Target, a protein-serine/threonine kinase from commelinid plants (possibly a single domain): MASEPVARAVAEEVARWGGMRQTGVSLRYMMEFGARPTERNLLLSAQFLHKELPIRIARRALDLDSLPFGLSHKPAVLKVRDWYLDSFRDIRYFPEVSNQDDELAFTQMIKMIRVRHTNVVPTMALGVQQLKKDLGGTKAFPSGINEIHQFLDRFYMSRIGIRMLIDLHPTTVR

Starting design, an 81-residue minibinder: MSYDIAQLEKNVDNFIKYSSELLGELSEGGKKKFKKYLRRIKKNMMEIMEEILDEMDDEDEREEFEEIIEEIEEDFDEALD

Folding the sequences together gives this model.
């Protein structure tokens, strides 16, 4: 796993794409695509996700690298980070989505990524327990625990954009 | 104009279910911030569904979608409660 080159690529993508998800126009498109899953709309949705998801997934991987008090290096947290890096690569290495066959394959990849990330929250909770054990228990570190939960809240809320894009894409029609 | 109302309902319900589960994992301050964000999403989604409803010609399809919009609004409100 080449974490340093991925982190550099992610920072570059974030700088270029930051702020693109600020309007209700994007939500309108996602809901219309789901409500009218024509061949063209499915293609447009897949093309949109192909460009949009890597940026958001990369931001979450950076968030995981930034967790304080050594939490970012706990085995459970590294496992979650690896899921995000694998998902980033899956989407970035997926070729241009140009036709219905491409769209179907892309959709199957999105379903696989959704499954891969099923256990993010409980695995992050395990990471916190690993940190607590290494630090001698919760009572030895009460102020740090509050900071950790604030970072986790921001991380979990930031994931909602990824989940909204995936959930509104019509994956169950086929 | 062909709409797949069942697909739209399923997609929005999946998002609401995920959002409700996420609320259970957040701190008190995180819950407050996320509920504010979720209310904004609810408003936008409700407005979009009303626009889609206005575009429908089939009376039976419109009646079905009106019921679904009400169910989705109730689901959002339950998650926000």
């Amino acid at each position: 796993m080449a974490s340093e080159p991925v982190a550099r690529a992610v920072a570059e993508e974030v700088a270029r794409w930051g702020g693109m998800r600020q309007t209700g126009v994007s939500l309108r498109y996602m809901m219309e695509f789901g409500a009218r899953p024509t061949e063209r709309n499915l293609l447009l949705s897949a093309q949109f996700l192909h460009k949009e998801l890597p940026i958001r997934i990369a931001r979450r991987a950076l968030d995981l690298d930034s967790l304080p008090f050594g939490l970012s290096h706990k085995p459970a947290v590294l496992k979650v980070r690896d899921w995000y890096l694998d998902s980033f690569r899956d989407i970035r290495y997926f070729p241009e989505v140009s036709n219905q066959d491409d769209e179907l394959a892309f959709t199957q990849m999105i379903k696989m990524i959704r499954v891969r990330h099923t256990n993010v929250v409980p695995t992050m909770a395990l990471g916190v327990q690993q940190l607590k054990k290494d630090l001698g228990g919760t009572k030895a570190f009460p102020s740090g625990i509050n900071e950790i939960h604030q970072f986790l809240d921001r991380f979990y809320m930031s994931r909602i954009g990824i989940r909204m894009l995936i959930d509104l894409h019509p994956t169950t029609v086929r | 104009m062909s709409y797949d109302i069942a697909q739209l309902e399923k997609n929005v319900d999946n998002f609401i279910k995920y959002s409700s589960e996420l609320l259970g994992e957040l701190s008190e301050g995180g819950k407050k911030k996320f509920k504010k964000y979720l209310r904004r999403i609810k408003k936008n989604m409700m407005e979009i569904m009303e626009e889609i409803l206005d575009e429908m010609d089939d009376e039976d399809e419109r009646e079905e979608f009106e019921e679904i919009i009400e169910e989705i609004e109730e689901d959002f409100d339950e998650a926000l409660d």

The site was largely helical. On the target, L27, M31, M157, I160, M164 and L168 formed a hydrophobic surface, bordered by charged R28, D153, R163 and D167 and by a loop carrying R36 and P37. The binder laid its first two helices across it. All structures and binding effects described here were computed, not measured.

Each candidate edited the binder and was compared with the template, the best design up to that point.

## Candidate 1: F15N and G30R

F15 rested on the target's I160 and M164, while G30 only grazed its D153 and M157. The candidate came out behind in the prediction, with no reliable binding pose. Polar asparagine may have suited the hydrophobic surface poorly, though the arginine could also have been responsible.

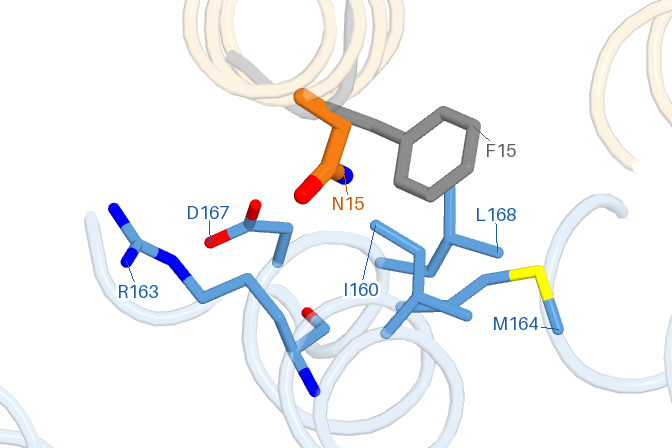
F15N overlaid on the template's pose near target I160 and M164, with the old side chain gray, the new one orange and target residues blue. Each close-up shows one of several predicted models, with close polar atoms joined by dashes; the discussion ignores those that don't recur across predictions.

## Candidate 2: D4E and Y37K

D4 made a backbone-to-backbone hydrogen bond with target A35 and touched P37; the binder's Y37 lay against target I160. This was a poorer predicted binder, and its placement was uncertain. Putting a charged lysine beside hydrophobic I160 was one plausible cost.

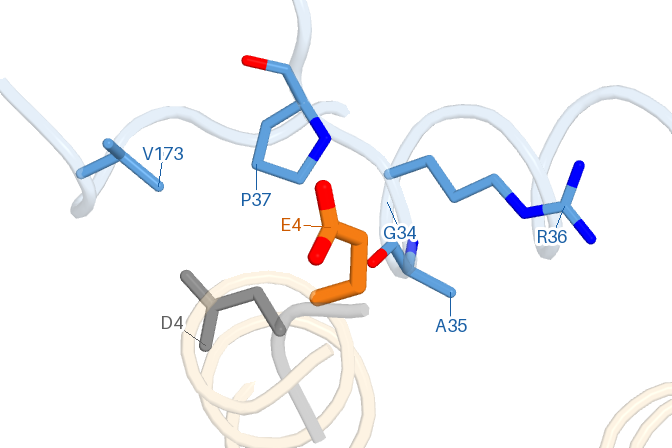
D4E overlaid on the template's pose near target A35, R36 and P37.

## Candidate 3: D4N and F15A

These edits again replaced D4, at the target's A35 and P37, and F15, over its I160 and M164. The candidate came out far ahead in the prediction and became the template.

N4 kept both contacts, while A15 touched only M164. The binder's L8 gained target G34, its V12 gained M31, and its Q7 switched its hydrogen bond from T172 to the backbone of T171. Two other polar links were lost. A small nonpolar residue at 15 may have let the helix settle better, although neither edit was tested alone.

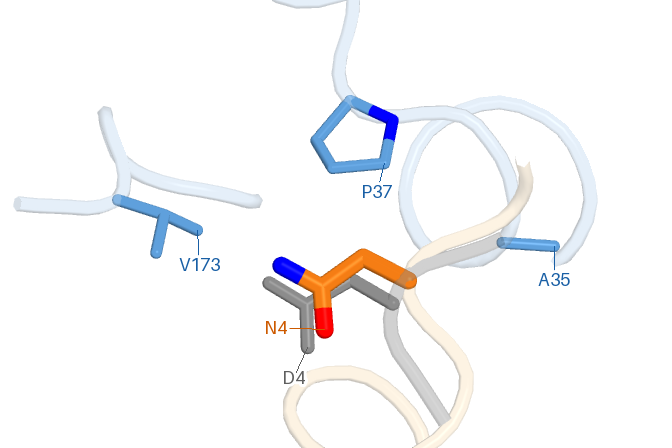
D4N beside target A35, P37 and V173.

## Candidate 4: L8R and E25S

L8 nestled against target M31, G34 and A35, and E25 touched V121 and Y156. The pair was predicted to be strongly deleterious, and no dependable pose emerged. A long, charged arginine was probably a bad match for leucine's snug, nonpolar spot.

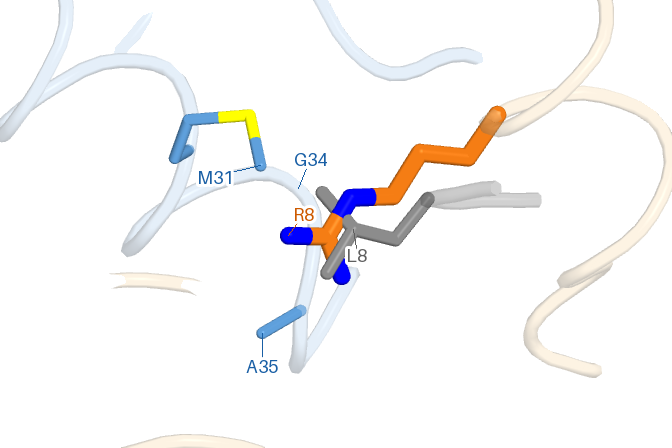
L8R beside target M31, G34 and A35.

## Candidate 5: E25K and I48F

E25 bordered the target's V121 and Y156, while I48 sat on its L27, R28 and M31. The candidate fell far behind in the prediction and could not be placed with confidence. Either the charge reversal or the bulkier ring might have disturbed the fit.

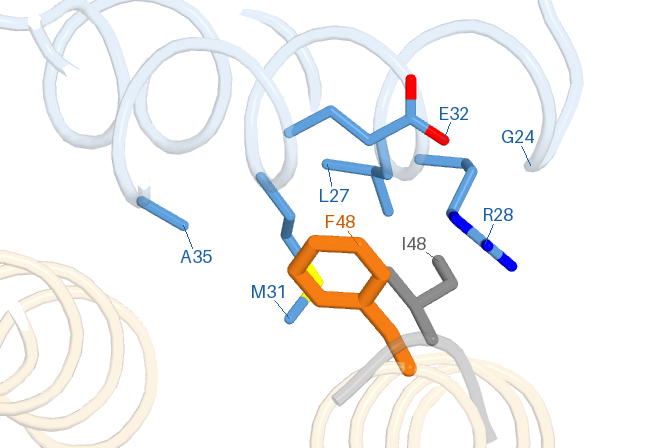
I48F beside target L27, R28 and M31.

## Candidate 6: N11L and L26A

N11 touched target D167 and L168, and L26, in a binder loop, leaned on D153 and Y156. The result was a much poorer predicted binder with no settled pose. Alanine may have been too short to cover Y156, and leucine was an unlikely partner for charged D167.

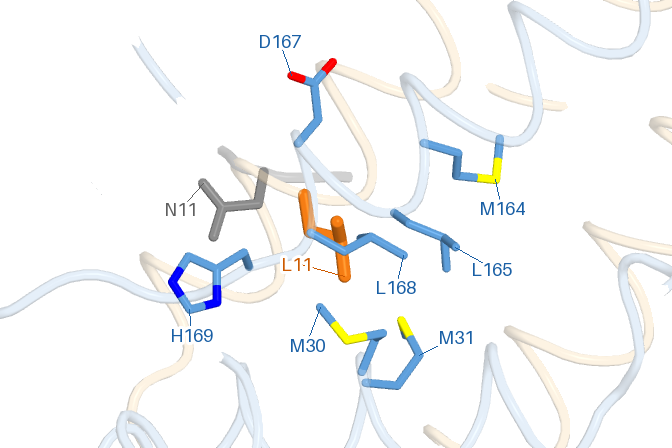
N11L overlaid on the template's pose near target D167 and L168.

## Candidate 7: Y18D and E25Q

Y18 hydrogen-bonded to target R159 and lay against I160 and R163; E25 contacted V121 and Y156. Together the edits were predicted to be beneficial, and both were carried forward.

D18 formed salt bridges with target R114 and R163, while Q25 kept the V121 contact. The binder's I41 also reached target L27, and its M45 reached L168. Pairing with two arginines plausibly outweighed repulsion from the target's nearby D167, though the neutral glutamine may have contributed too.

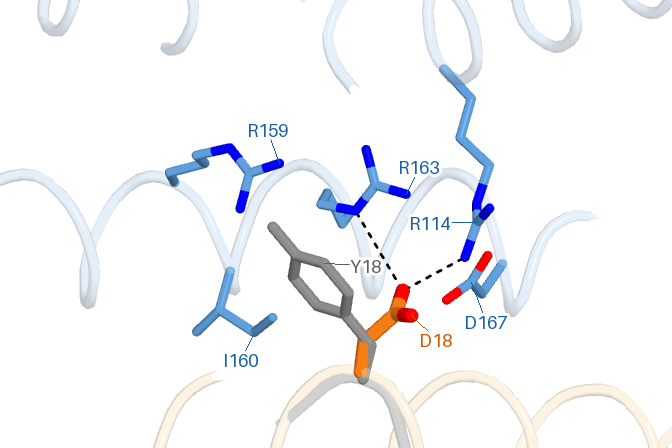
Y18D among target R114, R159, R163 and D167.

## Candidate 8: Q7L and Q25E

Q7 hydrogen-bonded to the backbone of target T171, and Q25 touched V121. This candidate came out far behind in the prediction.

L7 rested on target P37, but its side chain could not make that hydrogen bond, a likely cost. E25 still touched V121, so the contacts did not reveal whether restoring its charge mattered.

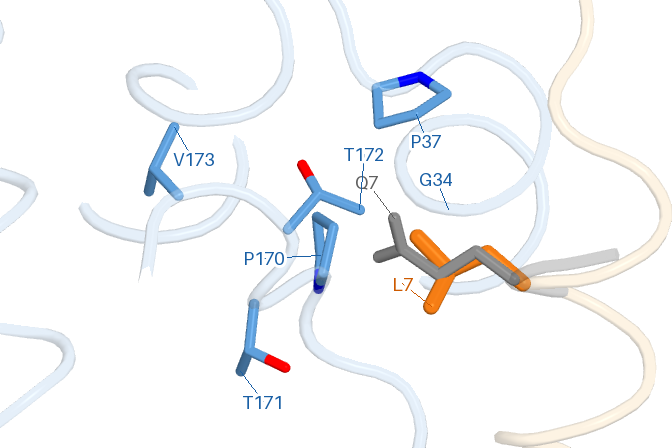
Q7L beside target P37, P170 and T171.

## Candidate 9: N4L and M45H

N4 met the target's A35 and P37, while M45 spanned its L27, M31 and L168. The edits were predicted to be highly deleterious, leaving the pose unresolved. Histidine, more polar and rigid than methionine, probably fitted that hydrophobic cluster badly.

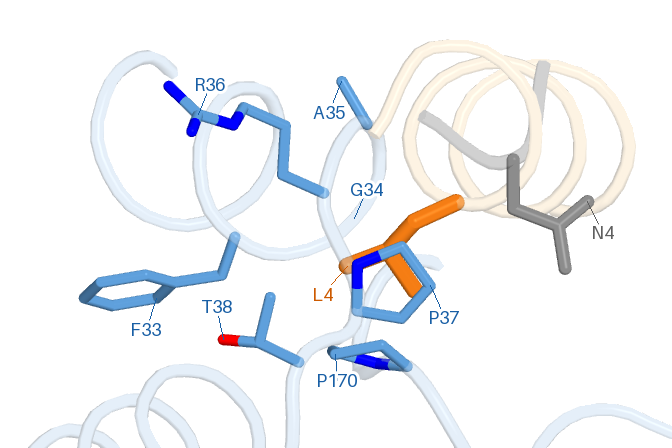
N4L overlaid on the template's pose near target A35 and P37.

## Candidate 10: N14Y and L26R

N14 lay against target D167, and L26 against D153 and Y156. The candidate was a far poorer predicted binder, without a trustworthy pose. Arginine might have paired with D153, but any such gain apparently failed to offset losing leucine or adding tyrosine's bulk at 14.

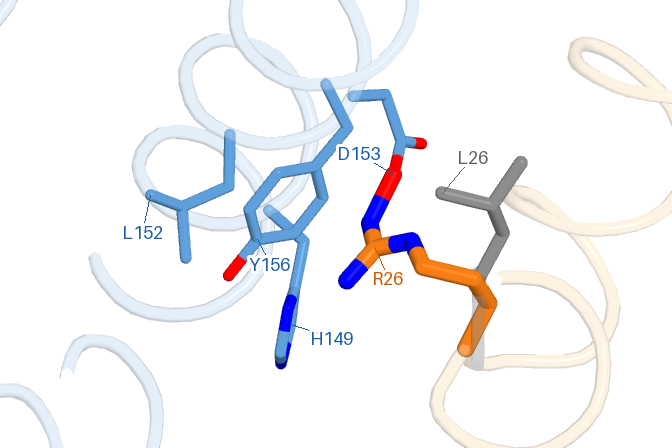
L26R beside target D153 and Y156.

## Candidate 11: L8F and M45Y

Both old residues touched target M31, with L8 also on G34 and A35, and M45 on L27 and L168. The prediction put this candidate far behind.

F8 lost G34, and Y45 traded L168 for M164. The binder's Q7 also lost its hydrogen bond to target T171. The two rings may have been too bulky to preserve the close fit around M31.

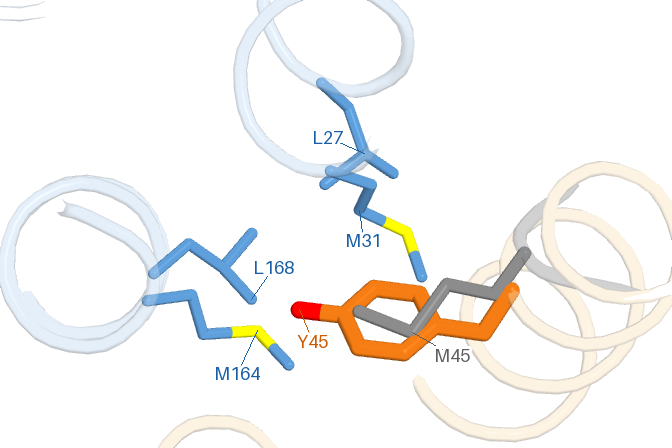
M45Y among target L27, M31, M164 and L168.

## Candidate 12: I48F and M49T

I48 covered target L27, R28 and M31, and M49 also touched M31. The combination was predicted to be strongly deleterious.

F48 gave up L27 and reached target E32 and A35, while T49 made no consistent contact. The binder's Q7 lost its hydrogen bond here too. The ring may have shifted the helix, and threonine was probably too short to reach M31.

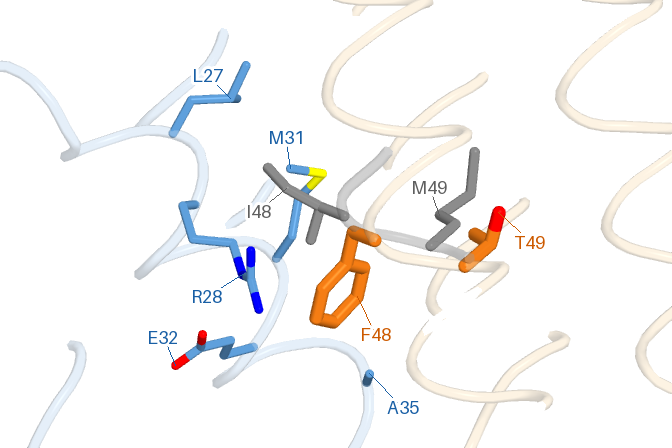
I48F and M49T beside target L27, R28, M31, E32 and A35.

## Candidate 13: L26R and S27G

In the binder's loop, L26 touched target D153 and Y156, and S27 hydrogen-bonded to D153. This was a much poorer predicted binder, with no clear placement. Every replacement of L26 so far had accompanied a large setback, suggesting that leucine mattered, though glycine could also have loosened the loop.

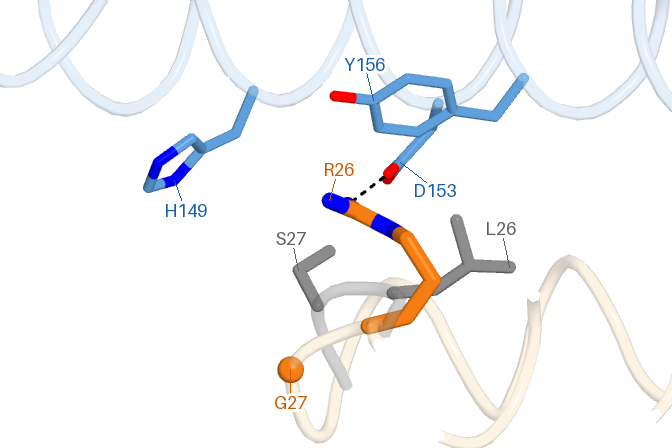
L26R and S27G near target H149, D153 and Y156.

## Candidate 14: Y37I and I48L

Y37 now rested on target M157, and I48 on L27, R28 and M31. The candidate finished far behind in the prediction and lacked a reliable pose. Both replacements were hydrophobic, so side-chain shape or the loss of tyrosine's ring may have been the problem.

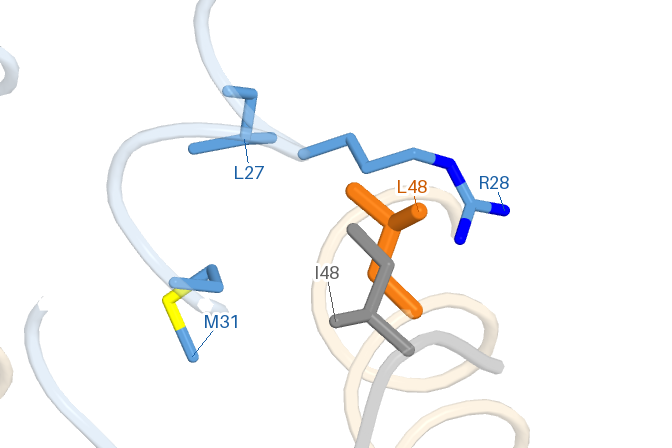
I48L beside target L27, R28 and M31.

## Candidate 15: F34I and N44L

F34 lay on the target's M157 and I160, while N44 only brushed its L27. The candidate came out ahead in the prediction and became the template.

I34 contacted target Y156 and M157, and L44 settled on G24 and L27. The binder's K33 gained a salt bridge to target D153 as its S27 lost a hydrogen bond there. Leucine plausibly extended the hydrophobic contact, although the gain could not be assigned to either edit.

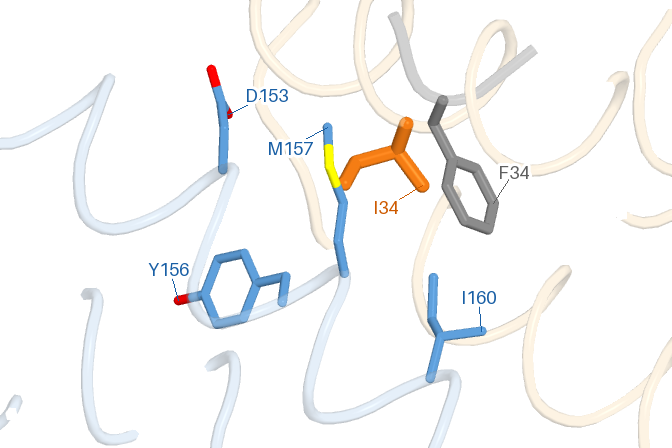
F34I among target D153, Y156, M157 and I160.

## What this target wants

Candidate 15 was the best overall. Carrying D4N, F15A, Y18D, E25Q, F34I and N44L, it was a far better predicted binder than the start, with a confidently modelled interface.

Final design: MSYNIAQLEKNVDNAIKDSSELLGQLSEGGKKKIKKYLRRIKKLMMEIMEEILDEMDDEDEREEFEEIIEEIEEDFDEALD

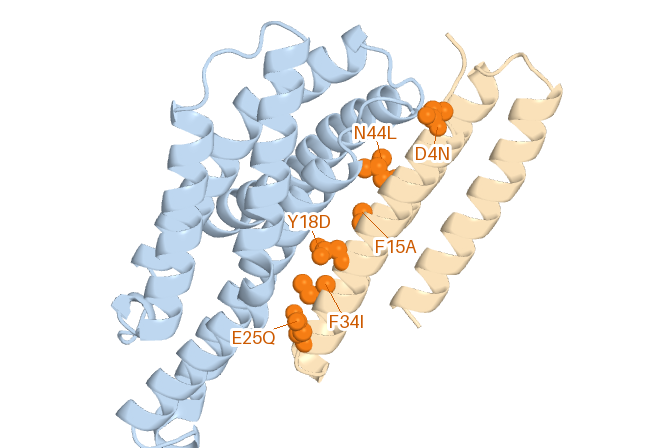
The final complex, with the target pale blue, the binder pale orange and side chains changed from the start as orange spheres.

Because edits came in pairs, preferences at single positions remained inferences. The predictions favored aliphatic side chains at binder positions 8, 44, 45, 48 and 49, covering the target's L27 and M31. Along the neighboring target helix, they favored small A15 against M164, with L26, I34 and aromatic Y37 over Y156, M157 and I160.

Around the rim, they favored polar partners: the binder's D18 for target R114 and R163, K33 for D153, E51 for R28, and hydrogen bonds from the N4 backbone and Q7 to the A35 and T171 backbones.

The predictions argued against aromatic rings at 8, 45 and 48, charged or polar replacements on the hydrophobic surface, and giving up L26 or the hydrogen bond from Q7.